# Designing a minibinder against catechol-2,3-dioxygenase

This site on bacterial catechol-2,3-dioxygenase poses a mixed chemical problem. Much of it is loop, where exposed backbone groups and charges of both signs lie beside small hydrophobic patches. A binder has to cover those patches while giving the polar groups partners to replace the water it displaces.

The target sequence is MEVKELGHIVLYVENLERSRKFYGEVLGWNEAARIGTRGAMFTSGRTHHELLLLEVGEGATPIPEGRRVGMYHFGLKVGESDDELRQALDELKKANVTIVGATDHGVTHSLYIEDPDGNELELYIDVQPAIWKEDPSAVVAPNLPLRL

The 94-residue starting binder is GILPAGAKPLEALEYYNDYGEPMVVTIYRDEKDIPNIAVGPKGAKTITQIVSLRDPDHKDDEVRKIEVKAEITRNLTATLWWDDPDGDPVLFRP

Co-folded model of the target and the binder:
């Protein structure tokens, strides 16, 4: 058995409509389908779906603050250039999205945000992809400030 | 960690880095009153990274006016940010 790709992630969400607006309208992830009143699927077109949201309601246990076992963050490529990443920052600010950091990782330039339920997302562009293809150790470069 | 000679500390935050290691980030002004950021392991005397806000595109007098903001996120990482002298945002997650 061999994993070929990361296919999709499924998130429980408190409020489906709130999360649909976040992922669909704010992030521009295309909504491929609805599943009754409690589910929505998203894709960039790479595969049938990359994200599935399933509503569990306000009575469900929220994501704990602090360090805990579970998903730390997941990454979404949002462009090919710093100009696109700057545009993303402007859109996130206009939408009052919680921004929890940004970093020049050497191989990526990244913004870190929170979704409406407190999941952390890394929004990134790749910087000089040939660098890590020629030297895989480049992925462990020190974090640097990101000017946008 | 032990800051360089002449450093004037402004704020320090304890956080966990991307590898889950406990760290301290300190915002300080150097002996020329330029803002700097020092990062090192919590409880250690060593500083593993220093980021100077001096930059070749701006005069030191403009850089001295920068105020670095900082907060701890819900995952206990740190986020620092400032506007450069042109008003462009700079962000840092040490």
């Amino acid at each position: 058995m061999e994993v070929k790709e990361l296919g999709h992630i499924v998130l429980y969400v408190e409020n489906l409509e709130r999360s649909r607006k976040f992922y669909g309208e704010v992030l521009g992830w295309n909504e491929a389908a609805r599943i009754g009143t409690r589910g929505a699927m998203f894709t960039s077109g790479r595969t049938h779906h990359e994200l599935l949201l399933l509503e569990v309601g306000e009575g469900a246990t929220p994501i704990p603050e602090g360090r805990r076992v579970g998903m730390y963050h997941f990454g979404l490529k949002v462009g090919e250039s710093d100009d696109e990443l700057r545009q993303a920052l402007d859109e996130l600010k206009k939408a009052n999205v919680t921004i929890v950091g940004a970093t020049d990782h050497g191989v990526t330039h990244s913004l870190y945000i929170e979704d409406p339920d407190g999941n952390e997302l890394e929004l990134y562009i790749d910087v000089q992809p040939a660098i890590w293809k020629e030297d895989p150790s480049a992925v462990v470069a020190p974090n640097l400030p990101l000017r946008l | 960690g032990i800051l360089p000679a002449g450093a004037k500390p402004l704020e320090a935050l304890e956080y966990y880095n991307d590898y889950g290691e406990p760290m301290v980030v300190t915002i300080y002004r150097d002996e020329k009153d330029i803002p700097n950021i020092a990062v090192g392991p919590k409880g250690a005397k060593t500083i593993t990274q220093i980021v100077s806000l001096r930059d070749p595109d701006h005069k030191d007098d403009e850089v001295r006016k920068i105020e670095v903001k900082a907060e701890i996120t819900r995952n206990l990482t740190a986020t620092l940010w400032w506007d450069d002298p042109d008003g462009d945002p700079v962000l840092f997650r040490p």

All structures and binding outcomes here are predictions from modeling, not measurements. Each round makes swaps in the best binder so far, called the parent. Swapped residues are always the binder's, and the residues they touch are the target's.

1. In Y16F/N17I, the old Tyr16 rests on target Arg67 and Asn17 grazes Tyr72. Should the variant be predicted to bind worse than the parent? Yes, far worse. The model finds no reliable placement for it. Both swaps remove polar groups beside a polar surface, which may matter, but neither can be blamed alone.

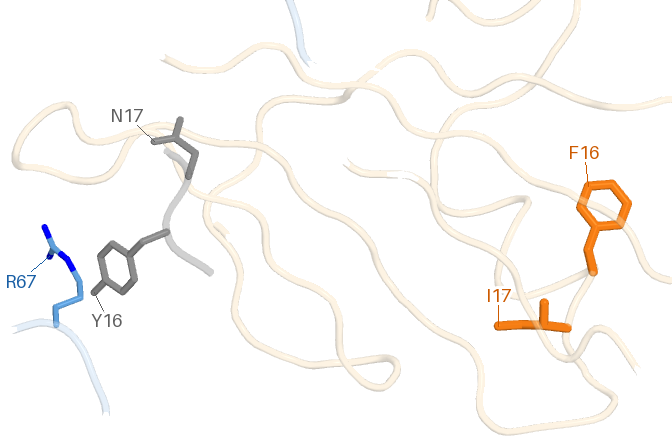
Y16F/N17I overlaid on the parent's pose near Arg67, with old side chains gray, new ones orange and target residues blue. Only one of the repeated predictions is pictured each time, with dashes for its possible hydrogen bonds; a bond that most other predictions lack is treated as absent in the text.

2. N75V/F92M replaces Asn75, which touches target Tyr72 and hydrogen-bonds to Glu120, and Phe92, which lies against Asn143, Leu144 and Pro145. Would you expect a stronger or weaker binder? Much weaker, with no dependable pose. Valine's side chain cannot hydrogen-bond and methionine lacks a flat ring, so either could be costly.

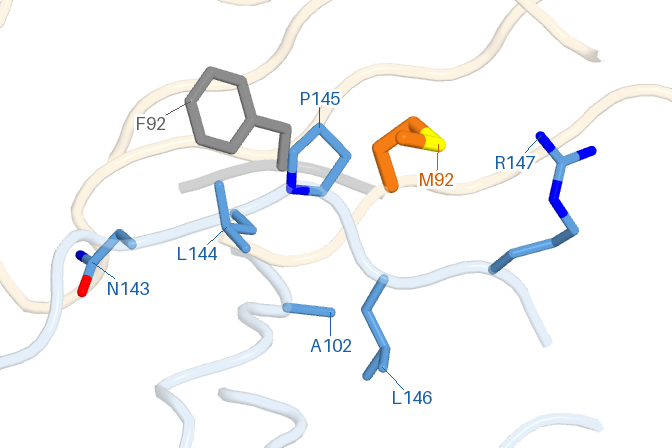
F92M overlaid on the parent's pose near target Asn143, Leu144 and Pro145.

3. R74S/V90T changes Arg74, which hydrogen-bonds to the target backbone at Ile63, Gly66 and Gly118 and touches Glu65 and Glu114, and Val90, which leans on Arg147. Predicted gain, loss or no change? Loss. Ser74 keeps the Gly66 backbone bond and hydrogen-bonds to Glu114, while Thr90 still meets Arg147. The cause could be serine's short reach or threonine's added polarity.

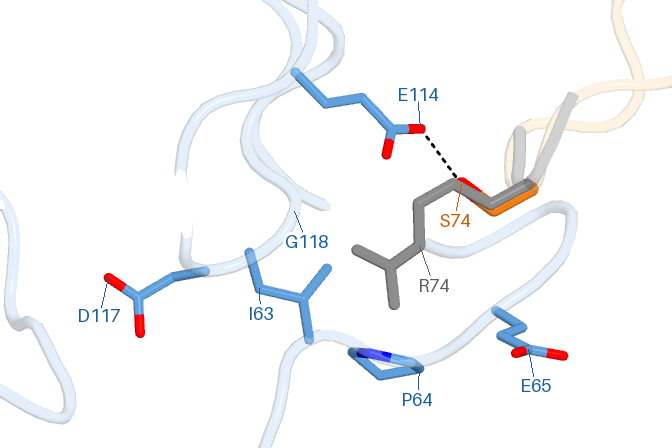
R74S with target Ile63, Glu65, Glu114 and Gly118.

4. L76D/D84W removes Leu76 from against target Gly66 and Asp84 from a salt bridge with Arg147. Does this weaken or strengthen the modeled association? It weakens it. Asp76 hydrogen-bonds to the Arg67 backbone as binder Gly20 loses that bond, and Trp84 only brushes Arg147. New polar contacts appear elsewhere, but perhaps cannot repay the lost charge pair.

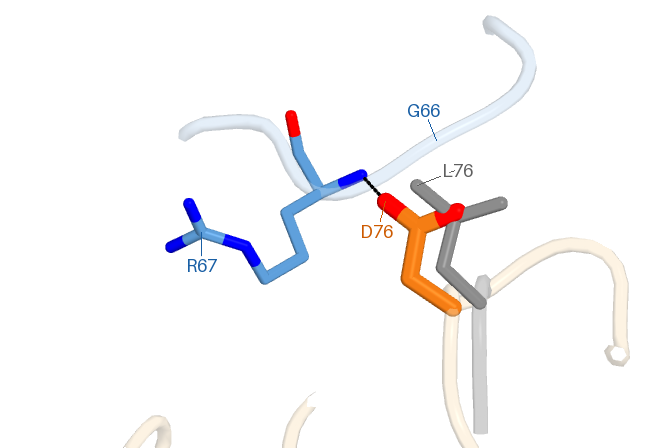
L76D with target Gly66 and Arg67.

5. N75S/L76N alters Asn75, the partner of target Tyr72 and Glu120, and Leu76, which covers Gly66. Is binding expected to be worse than the parent's? Yes, worse. Both new residues make only glancing contact, and the bond to Glu120 is gone. Serine is probably too short, and asparagine a poor stand-in for leucine's hydrocarbon surface.

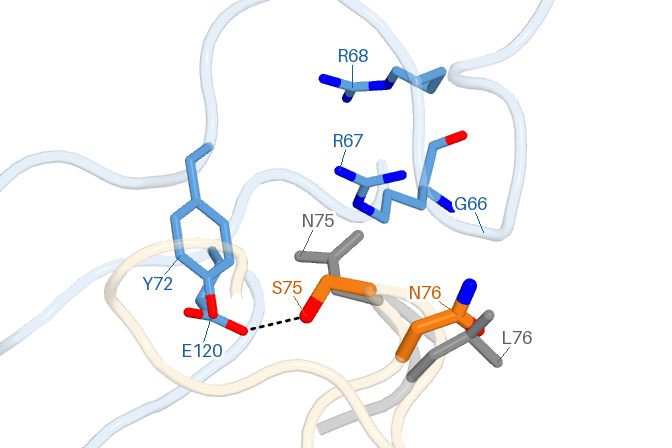
N75S/L76N with target Gly66, Arg67, Tyr72 and Glu120.

6. In L91V/P94Q, the old Leu91 sits on target Ala102 and pairs its backbone with Leu146, while Pro94 skims Asn143. Would you call the predicted binding stronger or weaker? Far weaker, and the placement is uncertain. Valine may underfill the space, or losing proline may loosen the binder's tail.

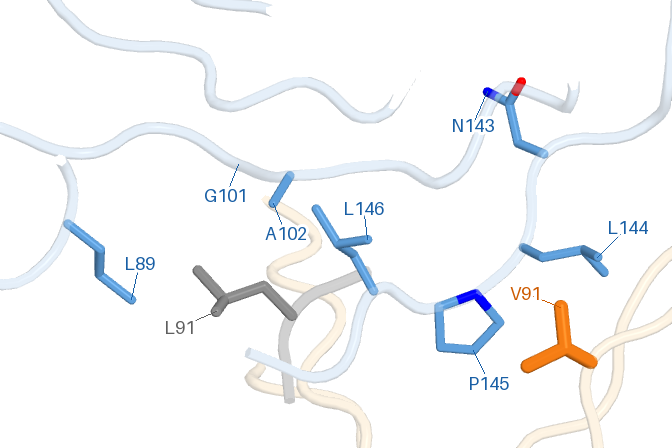
L91V overlaid on the parent's pose near target Ala102 and Leu146.

7. G20Q/P94D replaces Gly20, whose backbone hydrogen-bonds to target Arg67, and Pro94, which lies lightly against Asn143. Does the model give a gain, a loss or no change? A large loss, with no trustworthy pose. Glycine and proline both have unusual backbone preferences, so local shape may have suffered.

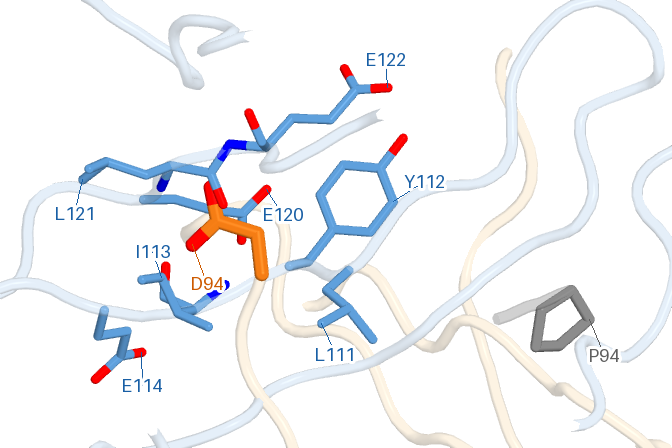
P94D overlaid on the parent's pose near target Tyr112, Glu114 and Glu120.

8. D84F/P89N changes Asp84, salt-bridged to target Arg147, and Pro89, whose backbone pairs with Leu148. Is the association predicted to weaken or strengthen? It weakens sharply, and no convincing pose emerges. As in round 4, an aromatic ring replaces a negative charge, which makes the missing salt bridge a plausible cause.

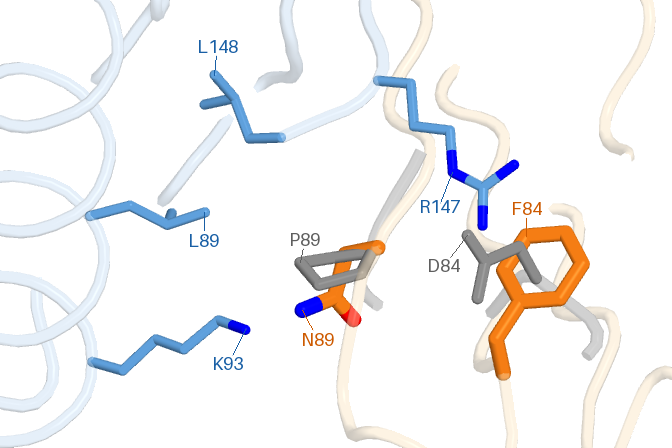
D84F/P89N with target Lys93, Arg147 and Leu148.

9. In I50T/L91W, the old Ile50 has no lasting target contact, while Leu91 meets Ala102 and the Leu146 backbone. Should we expect worse binding than the parent's? No, about the same, so the parent stays. Trp91 keeps those contacts and adds Gly101, but binder Thr73 leaves target Val100 and binder Arg93 loses its backbone bond to Ala102. The changes may cancel.

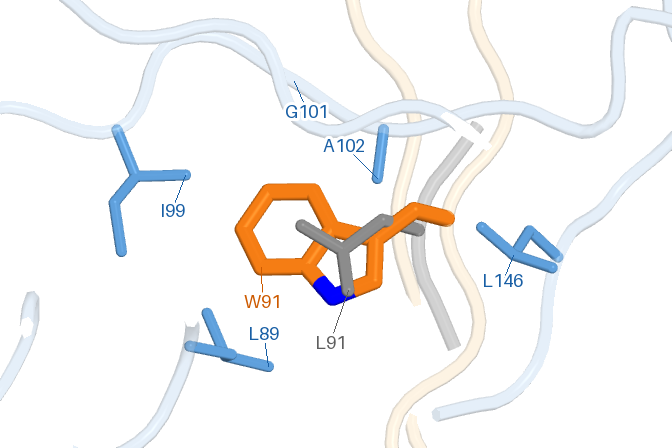
L91W with target Gly101, Ala102 and Leu146.

10. R74Y/L76Q replaces Arg74, which reaches the target backbone at Ile63 and Gly118 beside Glu65 and Glu114, and Leu76, which rests on Gly66. Stronger or weaker, as modeled? Much weaker, without a credible pose. A rigid ring may fit badly where flexible arginine lay, and position 76 has again turned polar.

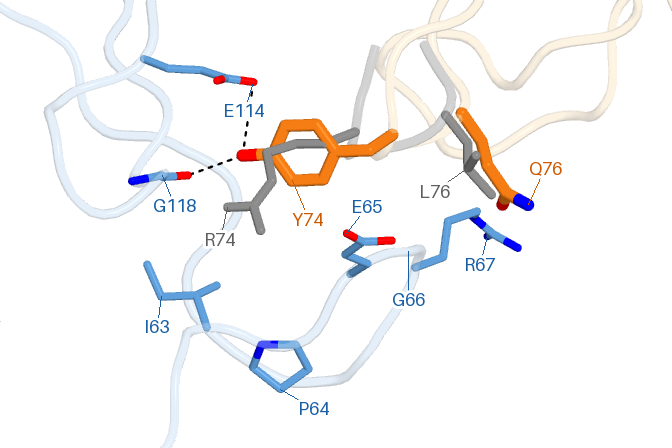
R74Y/L76Q with target Ile63, Glu65, Gly66 and Glu114.

11. L91P/F92N changes Leu91, backbone-paired with target Leu146, and Phe92, which covers Asn143 through Pro145. Is the prediction a gain, a loss or no change? A heavy loss, and the model cannot settle on a placement. Proline has no backbone NH for strand pairing and asparagine has no ring, so both probably hurt.

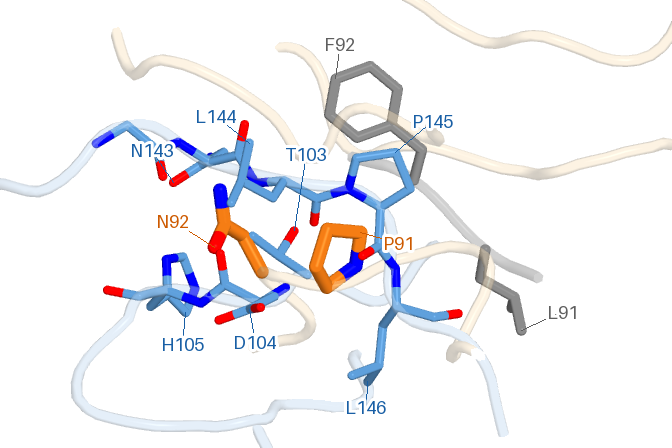
L91P/F92N overlaid on the parent's pose near target Asn143 through Leu146.

12. In K32D/F92W, the old Lys32 makes no regular target contact and Phe92 lies on Asn143 through Pro145. Does the variant weaken or strengthen the computed association? It weakens it greatly, leaving the pose unreliable. The contacts do not reveal whether the charge reversal or the larger ring is responsible.

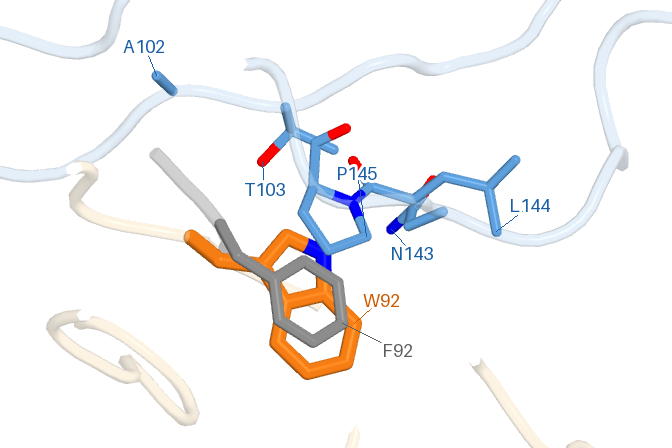
F92W with target Asn143, Leu144 and Pro145.

13. P89E/F92W replaces Pro89, backbone-paired with target Leu148, and Phe92, again on Asn143 through Pro145. Should this variant be predicted to bind worse than the parent? No, better, and it becomes the parent. Glu89 keeps the backbone bond and adds a salt bridge to Lys93, a likely benefit. Trp92 rests on Leu144 and Pro145. Tryptophan can therefore fit here, which turns suspicion in round 12 toward K32D.

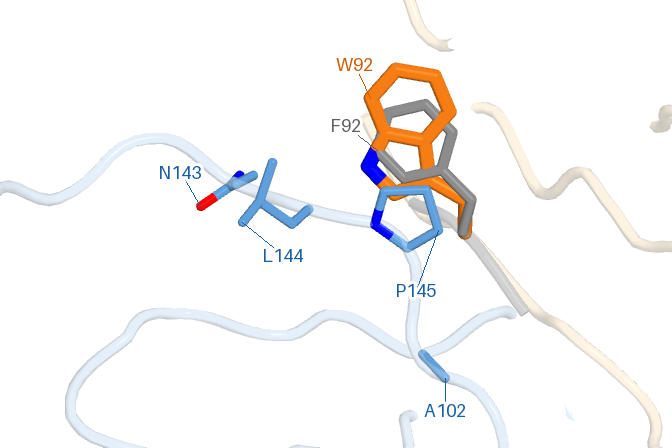
F92W with target Ala102, Asn143, Leu144 and Pro145.

14. In D83N/L91W, the old Asp83 has no steady target partner, while Leu91 touches Ala102 and pairs with Leu146. Would you expect a stronger or weaker binder? Stronger, and both swaps carry forward. Trp91 retains those contacts and spreads onto Ile99 and Gly101, while Asn83 stays off the target. Broader packing may help, but L91W brought no gain in round 9, so the accompanying swap or the new parent probably matters too.

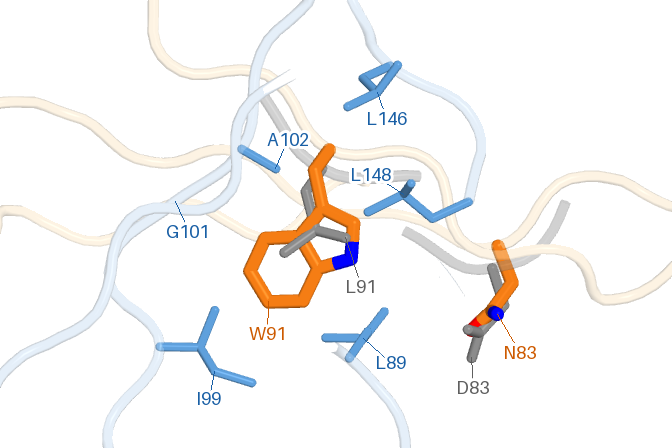
D83N/L91W with target Ile99, Gly101, Ala102 and Leu146.

15. R74A/D88G trims Arg74, now touching target Ile63, Glu65, Gly66 and Glu114, and Asp88, which lies against Arg147. Predicted gain, loss or no change? Essentially no change, and the parent stays. Ala74 keeps the Glu65 contact and the Gly66 backbone bond, while Gly88 loses touch with the target. Arginine's long side chain seems dispensable in this parent, so reach alone may not explain round 3.

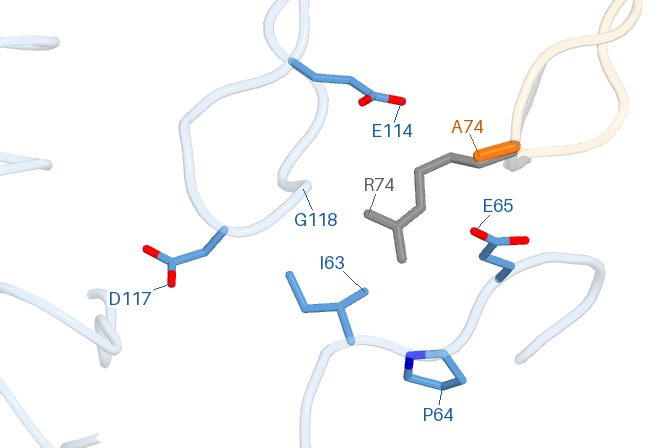
R74A with target Ile63, Glu65 and Glu114.

16. D84N/E89L neutralizes Asp84 and Glu89, which form salt bridges with target Arg147 and Lys93, respectively. Does that weaken or strengthen the modeled association? It weakens it severely. Both bridges vanish, as does the backbone bond to Leu148, and the new residues only graze the target. Asparagine nearly matches aspartate in shape, so its lost grip suggests that charge holds Arg147.

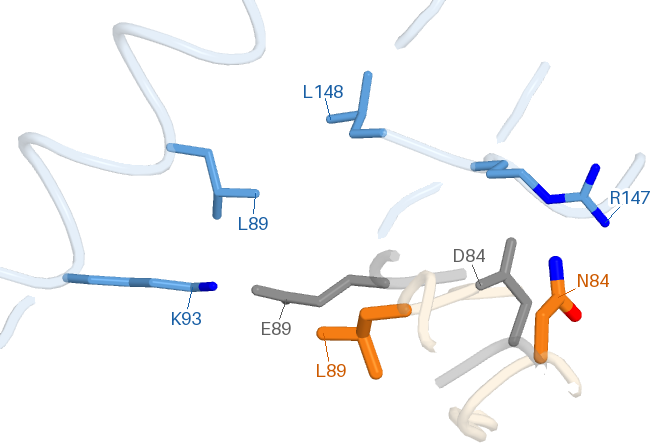
D84N/E89L with target Lys93, Arg147 and Leu148.

17. T79N/W92Y changes Thr79, on target Val100, and Trp92, which now covers Asn143 through Pro145 and hydrogen-bonds to the Asn143 backbone. Is binding expected to be worse than the parent's? No, better, and both swaps are kept. Asn79 touches Val100 and Gly101. Tyr92 gives up the Asn143 bond but keeps the packing and pairs its backbone with Ala102. The smaller ring may let the strand sit closer, though either swap could supply the gain.

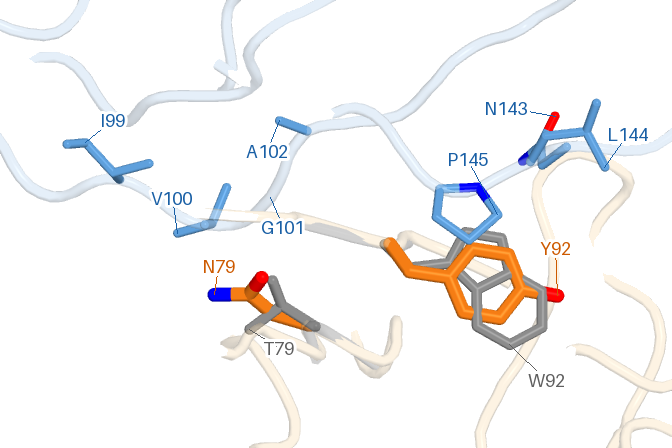
T79N/W92Y with target Val100, Gly101, Ala102 and Asn143 through Pro145.

The best design overall comes from round 17 and carries T79N/D83N/P89E/L91W/F92Y. It is predicted to bind far better than the starting binder, with a confidently modeled interface.

Its sequence is GILPAGAKPLEALEYYNDYGEPMVVTIYRDEKDIPNIAVGPKGAKTITQIVSLRDPDHKDDEVRKIEVKAEITRNLTANLWWNDPDGDEVWYRP

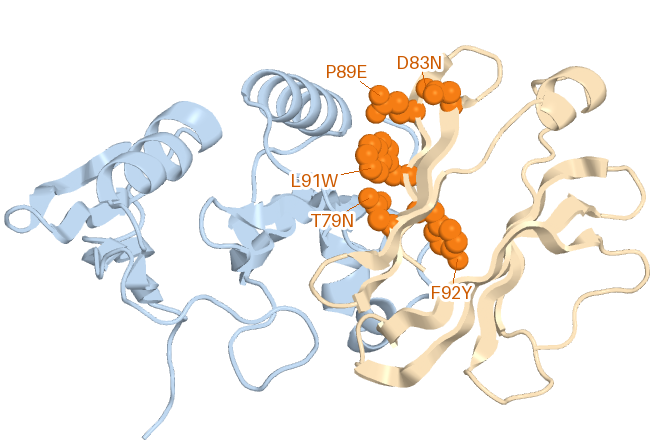
The final complex, with the target pale blue, the binder pale orange and side chains that differ from the start as orange spheres.

What does this target want? Since all swaps came in pairs, preferences at single positions are inferences. The predictions favor a binder whose residues 89 to 93 form backbone hydrogen bonds with target Leu148, Leu146 and Ala102. Along that stretch they favor aromatic rings: Trp91 over target Ile99, Gly101 and Ala102, and Tyr92 against Asn143 through Pro145. They also favor acidic side chains at binder 84 and 89, facing target Arg147 and Lys93.

Elsewhere, the favored design keeps binder Asn75 and Arg93 paired with target Glu120, hydrophobic Leu76 on target Gly66, and Asn79 over target Val100 and Gly101. Binder position 74 can be arginine or alanine, and both keep the backbone bond to target Gly66.

The predictions argue against neutralizing binder 84, making 76 polar, shortening Asn75, putting valine or proline at 91, or dropping the ring at 92. Swaps at binder Tyr16, Asn17, Gly20, Lys32 and Pro94 appear only in variants with large predicted losses, so those residues are best left in place.